The target is PTS system lactose/cellobiose-family transporter subunit IIB: MNILLVCANGASTGVLVEKMKNFCSEHEKLKTKTINIEATSFENLKSYIQANDTDVVLVAPQIRFKEDDVVEACKNYKIAVGLIDTKHYGRMDAPSVMKSAIELYKNR

The starting binder is an antibody Fv: VH: QVQLVQSGAEVKKPGASVKVSCKASGYTFTDYEINWVRQATGQGLEWMGWIDPDNGNTGYAQKFQGRVTMTRNTSISTAYMELSSLRSEDTAVYYCARLYWRKYGVALDYWGQGTTVTVSS VL: QSVLTQPPSVSAAPGQKVTISCSGSSSLIGAYVVSWYQQLPGTAPKLLIYDDNKRPSGIPDRFSGSKSGTSATLGITGLQTGDEADYYCGTFDFGEGLGFVFGGGTKLTVL

Computed backbone of the complex, before any changes:
Amino acid sequence: MNILLVCANGASTGVLVEKMKNFCSEHEKLKTKTINIEATSFENLKSYIQANDTDVVLVAPQIRFKEDDVVEACKNYKIAVGLIDTKHYGRMDAPSVMKSAIELYKNR
Amino acid sequence: QVQLVQSGAEVKKPGASVKVSCKASGYTFTDYEINWVRQATGQGLEWMGWIDPDNGNTGYAQKFQGRVTMTRNTSISTAYMELSSLRSEDTAVYYCARLYWRKYGVALDYWGQGTTVTVSS
Amino acid sequence: QSVLTQPPSVSAAPGQKVTISCSGSSSLIGAYVVSWYQQLPGTAPKLLIYDDNKRPSGIPDRFSGSKSGTSATLGITGLQTGDEADYYCGTFDFGEGLGFVFGGGTKLTVL
């Protein structure tokens, strides 16, 4: 499962990605699965998904108004798009963000 | 009616510590974060950090990292902020405030009355 | 200094209207919602506006909020002497700070 976080710009998305990777490496059911988690800017989204297999795109709260544009950019791929909950992002709640990504993946 | 009631004014010497309490009522204490904000005389508001009363998790503004500790006692719905190694520039009114995470927003919706801390030699 | 810039003071006569600006970067004001706080003399701040333009229960509709680009604006119409206070804008910084940030504050004098 390949997860991509899309942000405006900033170090906080990188911190969340690292916490999500650590959560997956320690979780009894997730540690045995191949899960890739990366971040990119909205401006680089199209070039990233053209070059890299992507299953789920998570939109950071700072660019919530671009969610429809993200859906449009992903429309010709089998990619589920969802918005990261504001509290989960603001408090770096990696388990809750991973749960949302898994639910999006299952429903794509 | 949501209410945050803080402990009384304190006078401290440089190098001492102060611990301010914030007792919550009128809502489920563990459902909302408590944030701490201070204000020196004639100055603006300065955010210090937060505590999640449900799990005790905290985060501190970089300026206060290493000097501030935020705790809570859920059995009495009370949050605490302790500031150590006090200096004269720590003289301020200290507020607790409830942080409300909304689906698309966030705000400090209820504030305590403030606690004056005076640091003088 | 504050990363959110407000004028230090504004004044107007009773019955008039006033606006208070709050400017920040596109990563602050342009990226997320703004809240406004009223601090009457000698009192704690009180939430006045949230989510850019919404009023909590009990705040009269002569207080309004708006946002355009990297600037947020608090509007007050029908000024009363009781509106004399300090006003702060605030937002959550999702960048490096991961915390709440305030403007420097604006003192409103009602003459």

The site on the target comprises helical residues A11, S12, R64, T86, K87, Y89, G90 and R91, strand residue L83, and loop residues G10, P61, Q62 and M92. It mixes positively charged side chains with surfaces for packing and hydrogen bonding. Residues are numbered sequentially along each chain, not by an antibody scheme. All structures and outcomes here are computed, not measured, with each design judged at its predicted interface. Each variant is built on, and compared with, the best design so far, called the incumbent.

Heavy-chain V106, in CDR-H3, has no stable contact with the target. What does V106A do?

Prediction: The modelled interface improves greatly, and this variant becomes the incumbent. Alanine makes no stable contact either, but backbone hydrogen bonds appear from heavy-chain R102 to target T86 and from light-chain G95 to target S12. Heavy-chain K103 and light-chain Y32 let go of target T86, and the tyrosine now meets target Q62. The smaller side chain may let the loops settle differently.

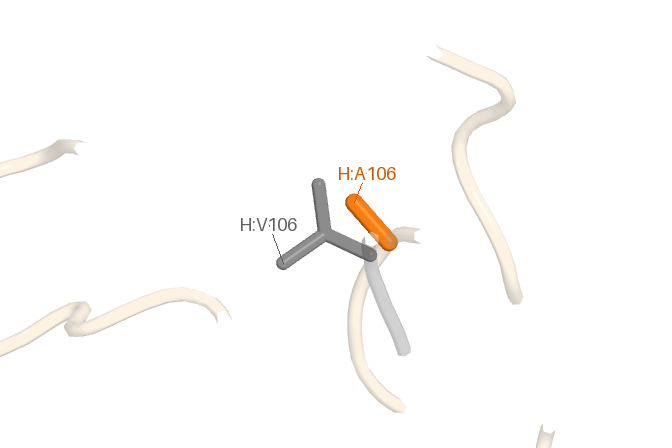
Heavy-chain V106A, with no target residue near enough to draw; close-ups show the old side chain in gray, the new in orange and target residues in blue. Throughout, dashed lines are the polar contacts of just the one model drawn; the description keeps to bonds found in a majority of the models.

Heavy-chain W101, in CDR-H3, lies across target T86, K87, G90 and R91. How does W101Y fare?

Prediction: The variant is expected to be a much weaker binder and is set aside. It cannot be placed reliably on the target, so its contacts are unknown. Tyrosine's single ring probably covers this helical patch less well than tryptophan's two.

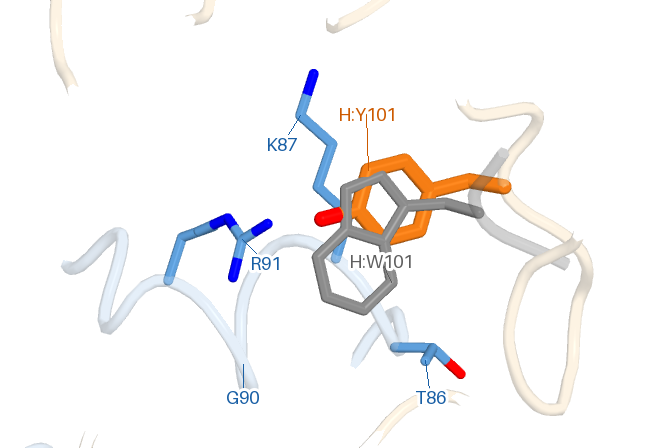
Heavy-chain W101Y with target T86, K87, G90 and R91.

Light-chain F92, in CDR-L3, rests against target G90 and R91. What follows from F92K?

Prediction: This mutation is predicted to be severely damaging, and the incumbent stays. No dependable binding pose emerges. Lysine removes a flat packing surface and would bring positive charge near target R91, either of which could be responsible.

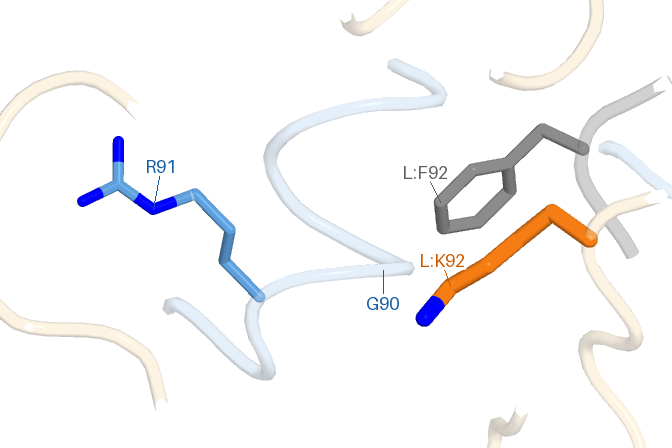
Light-chain F92K with target G90 and R91.

Light-chain Y32, in CDR-L1, now leans on target Q62. What is the effect of Y32N?

Prediction: The mutation is expected to help and is carried forward. Asparagine only grazes target Q62 and R64. Light-chain F94 gains packing against target Q62, and light-chain G95 forms a hydrogen bond with target S12, backbone to backbone, while light-chain L98 loses its packing there. Removing the bulky ring may give CDR-L3 room to seat better.

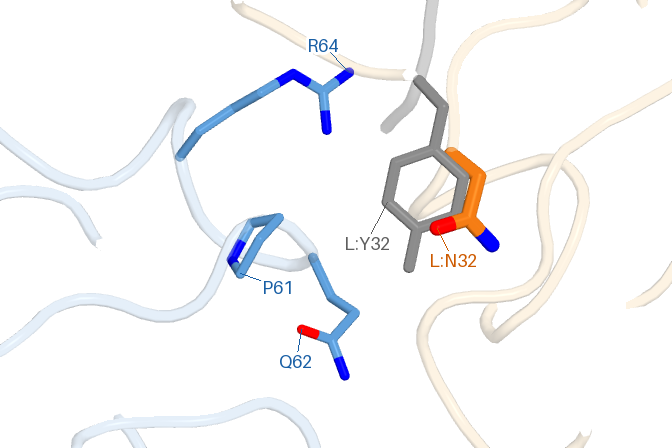
Light-chain Y32N with target P61, Q62 and R64.

Heavy-chain R102, in CDR-H3, makes a backbone hydrogen bond to target T86. Light-chain L98, in CDR-L3, makes one to target R91 and touches target M92. What happens with R102L and L98Y together?

Prediction: The modelled interface deteriorates sharply, and neither is kept. The new leucine hardly reaches target T86, while the tyrosine contacts target S12 and M92 and bonds to the backbone of G90. Heavy-chain D52 gains a salt bridge to target R91, but light-chain F92 loses its packing against target G90 and R91. The tyrosine may crowd that ring out, though the two mutations' effects cannot be separated.

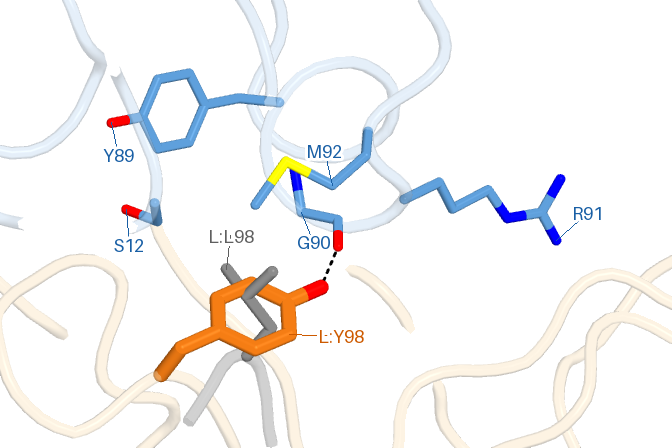
Light-chain L98Y with target S12, Y89, G90, R91 and M92.

In CDR-L3, light-chain F92 covers target G90 and R91. Light-chain F94 nestles among target P61, Q62, T86, Y89 and G90, with a backbone hydrogen bond to S12. How does F92D with F94Y compare?

Prediction: The pair is expected to hurt badly and is dropped. Aspartate forms a salt bridge with target R91, but tyrosine retains only target Q62, Y89 and G90. Backbone hydrogen bonds from light-chain A31 to target R64 and light-chain G95 to target S12 also disappear. The new charge pair apparently cannot repay the lost fit.

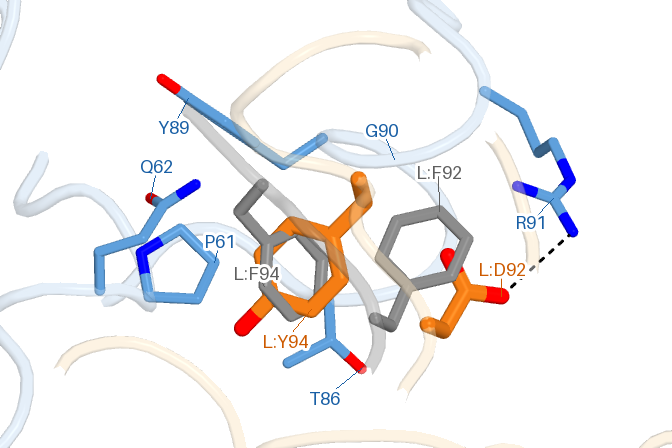
Light-chain F92D and F94Y with target P61, Q62, T86, Y89, G90 and R91.

Heavy-chain R102 bonds through its backbone to target T86, while light-chain I29, in CDR-L1, has no lasting target contact. What do R102T and I29L do together?

Prediction: The combination is predicted to be advantageous, and both mutations join the incumbent. Threonine keeps the backbone bond, and leucine likewise makes no lasting contact. The contacts do not explain the gain, and neither mutation can be credited alone.

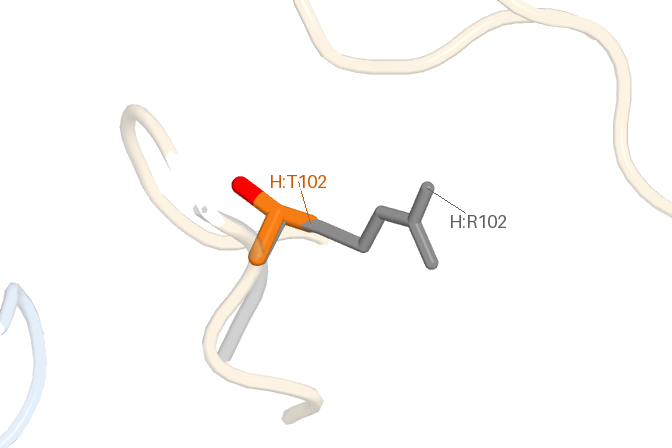
Heavy-chain R102T, with no target residue close enough to show.

Light-chain F92 sits against target G90 and R91, and light-chain G95, also in CDR-L3, bonds to the backbone of target A11 and S12. What comes of F92L with G95R?

Prediction: A far weaker binder is expected, so the incumbent stands. Leucine only brushes target R91, and arginine only brushes target S12. Light-chain A31 also loses its bond to target R64. Glycine may permit a close backbone approach that arginine cannot, and leucine may be a poor substitute for a ring, but their shares are unknown.

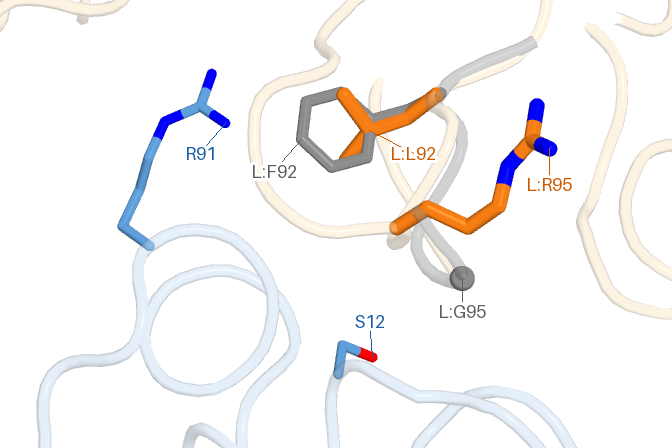
Light-chain F92L and G95R with target S12 and R91, the old binder laid onto the new pose.

Light-chain V33, in CDR-L1, presses against target R64. Does V33T change anything?

Prediction: The mutation is predicted to be tolerated, with about the same result as the incumbent, which is retained. Threonine is similar in shape but more polar, and makes only marginal contact with target R64. This packing seems to contribute little.

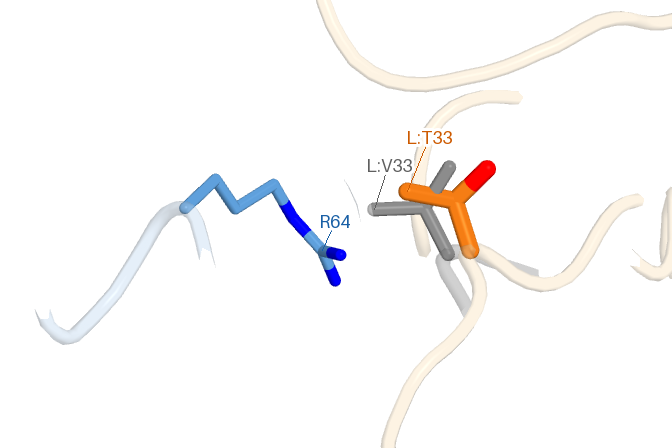
Light-chain V33T with target R64.

Heavy-chain T102 has a backbone hydrogen bond to target T86. What does T102V bring?

Prediction: The modelled interface deteriorates, and threonine stays. Valine keeps the same bond, so the contacts offer no explanation. Because the swap replaces a hydroxyl with a methyl, a small polar side chain may better suit the loop or its exposure to water.

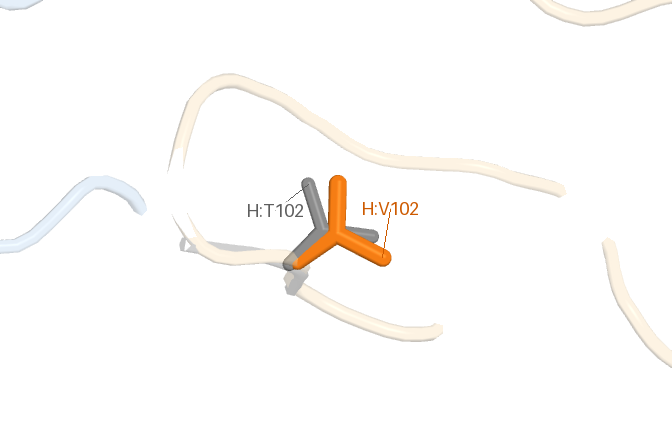
Heavy-chain T102V, with no target residue within drawing range.

Heavy-chain D31, in CDR-H1, just skims target K87, while heavy-chain W101 spans target T86, K87, G90 and R91. How do D31E and W101L fare together?

Prediction: They are predicted to be highly damaging and are discarded. The variant has no reliable pose from which to read contacts. Given the earlier W101Y result, losing the broad ring is the likelier cause, although D31E is not tested alone.

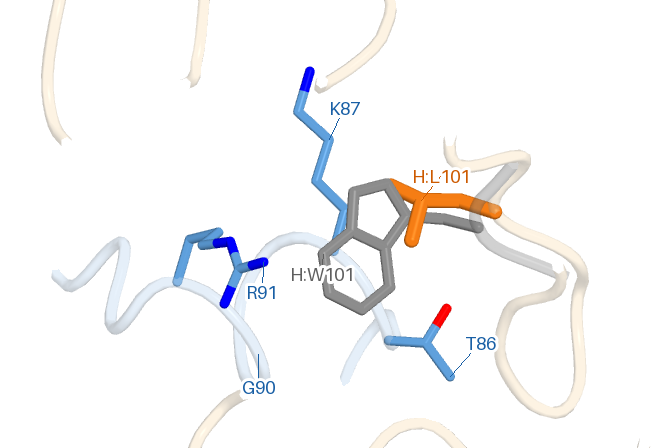
Heavy-chain W101L with target T86, K87, G90 and R91, the variant laid onto the earlier design's pose.

Heavy-chain T102 and light-chain L98 make backbone hydrogen bonds to target T86 and R91 respectively, and the leucine also meets target M92. What about T102Y with L98S?

Prediction: This variant is expected to be a weaker binder and is not adopted. Both bonds survive, but serine lacks the packing against target M92, and light-chain G95 loses its bonds to the backbone of target A11 and S12. Leucine may help brace CDR-L3, though the bulky heavy-chain tyrosine could also contribute to the decline.

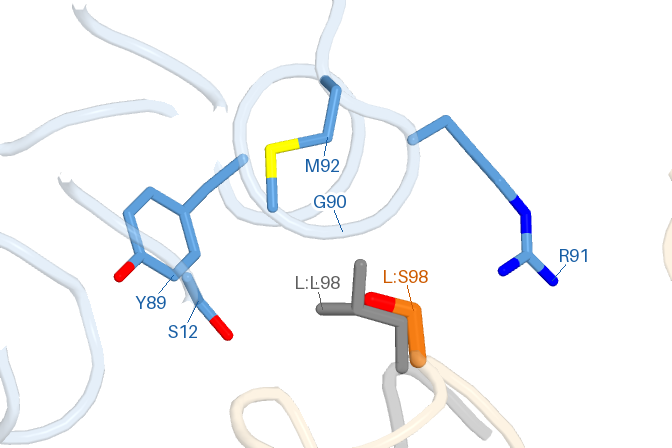
Light-chain L98S with target S12, Y89, G90, R91 and M92.

Light-chain N32 lightly touches target Q62 and R64. Light-chain F94 fits against target P61, Q62, T86, Y89 and G90 and bonds to S12. What results from N32Y with F94H?

Prediction: The modelled interface deteriorates greatly, leaving the incumbent in place. The binder shifts, with tyrosine now against target Y89. Histidine bonds to the backbone of target Y89 and G90 and contacts both, along with M92. Light-chain A31 loses its hold on target Q62 and R64. Restoring tyrosine undoes an earlier gain, and the polar histidine may favor a different seating, so either could drive the shift.

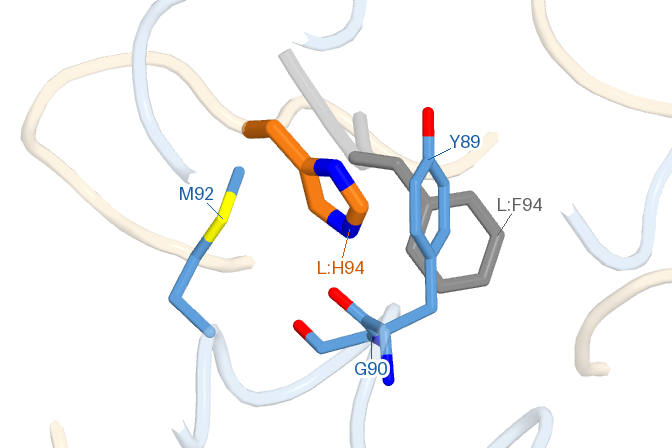
Light-chain F94H with target Y89, G90 and M92, the old binder laid onto the new pose.

Heavy-chain W101 still covers target T86, K87, G90 and R91. What does W101Y do in the present incumbent?

Prediction: It is again expected to hurt severely, and tryptophan stays. This time the contacts can be read: tyrosine reaches target T86 and K87 but not G90 or R91, and light-chain A31 loses its bond to target R64. This supports the idea that the patch needs the larger ring system.

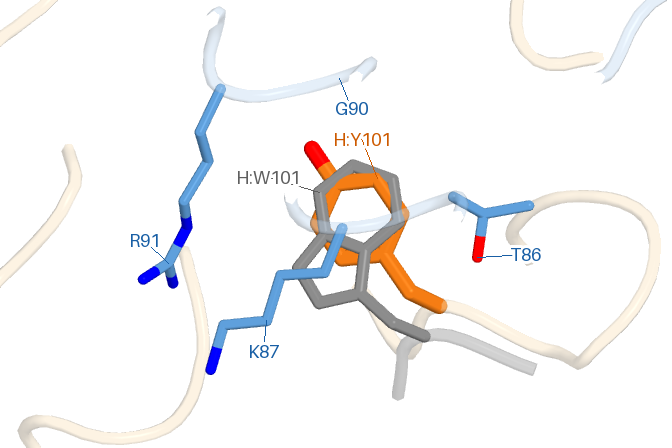
Heavy-chain W101Y beside target T86, K87, G90 and R91.

Heavy-chain W50, in CDR-H2, lies against target R91. Light-chain A31, in CDR-L1, touches target Q62 and bonds through its backbone to target R64. How does W50D with A31Q turn out?

Prediction: The pair is predicted to be damaging and is left behind. Aspartate forms a salt bridge with target R91, while glutamine preserves alanine's contacts. An aromatic face against the arginine may be worth more than another negative charge, but a cost from glutamine cannot be excluded.

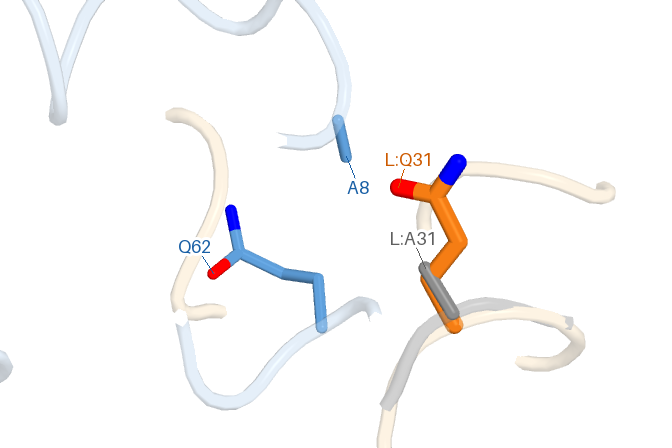
Light-chain A31Q with target A8 and Q62.

Heavy-chain E33, in CDR-H1, lies along target R91 and forms a salt bridge with it. Heavy-chain W101 contacts the same arginine, plus target T86, K87 and G90. What do E33I and W101N do together?

Prediction: A much weaker binder is expected, and the incumbent holds. No trustworthy pose is found. Removing both a charge partner and a broad ring probably leaves target R91 poorly held, though the role of E33I is not isolated.

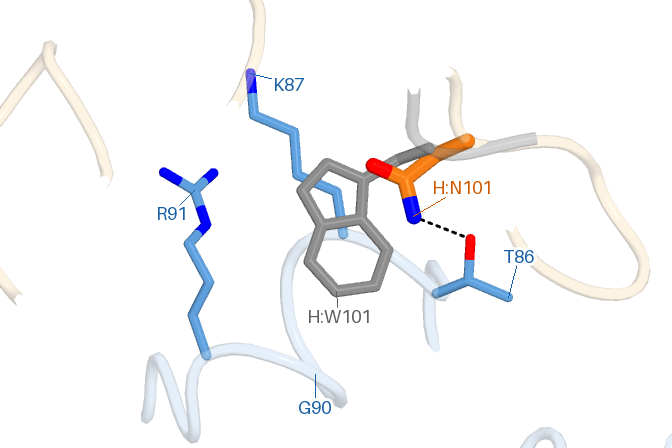
Heavy-chain W101N with target T86, K87, G90 and R91.

The best design overall carries heavy-chain R102T and V106A with light-chain I29L and Y32N. Its interface is confidently modelled, and it is expected to be a much stronger binder than the start.

Its sequence is: VH: QVQLVQSGAEVKKPGASVKVSCKASGYTFTDYEINWVRQATGQGLEWMGWIDPDNGNTGYAQKFQGRVTMTRNTSISTAYMELSSLRSEDTAVYYCARLYWTKYGAALDYWGQGTTVTVSS VL: QSVLTQPPSVSAAPGQKVTISCSGSSSLLGANVVSWYQQLPGTAPKLLIYDDNKRPSGIPDRFSGSKSGTSATLGITGLQTGDEADYYCGTFDFGEGLGFVFGGGTKLTVL

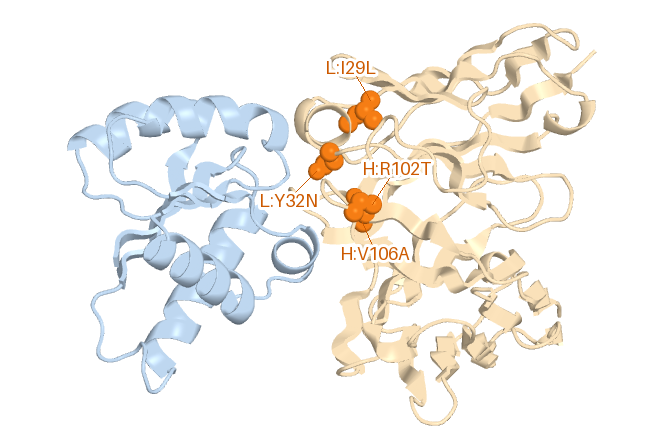
The whole final complex, with the target in pale blue, the binder in pale orange and side chains that differ from the start as orange spheres.

Against this target, the predictions favor aromatic coverage of the helical patch from T86 to R91. The clearest cases are tryptophan at heavy-chain 101 and phenylalanine at light-chain 92. Paired mutations also suggest keeping light-chain F94 for packing, G95 for backbone bonds to target A11 and S12, and L98 against target M92. On similar evidence, heavy-chain E33 and W50 give target R91 a useful charge partner and aromatic face.

Around that core, the predictions favor smaller side chains: alanine at heavy-chain 106, asparagine at light-chain 32 and, at heavy-chain 102, polar threonine over valine. Light-chain 33 accepts valine or threonine. The predictions argue against shrinking the central rings, trading them for charged residues even when a salt bridge forms, or adding bulk where CDR-L3 meets the target's backbone.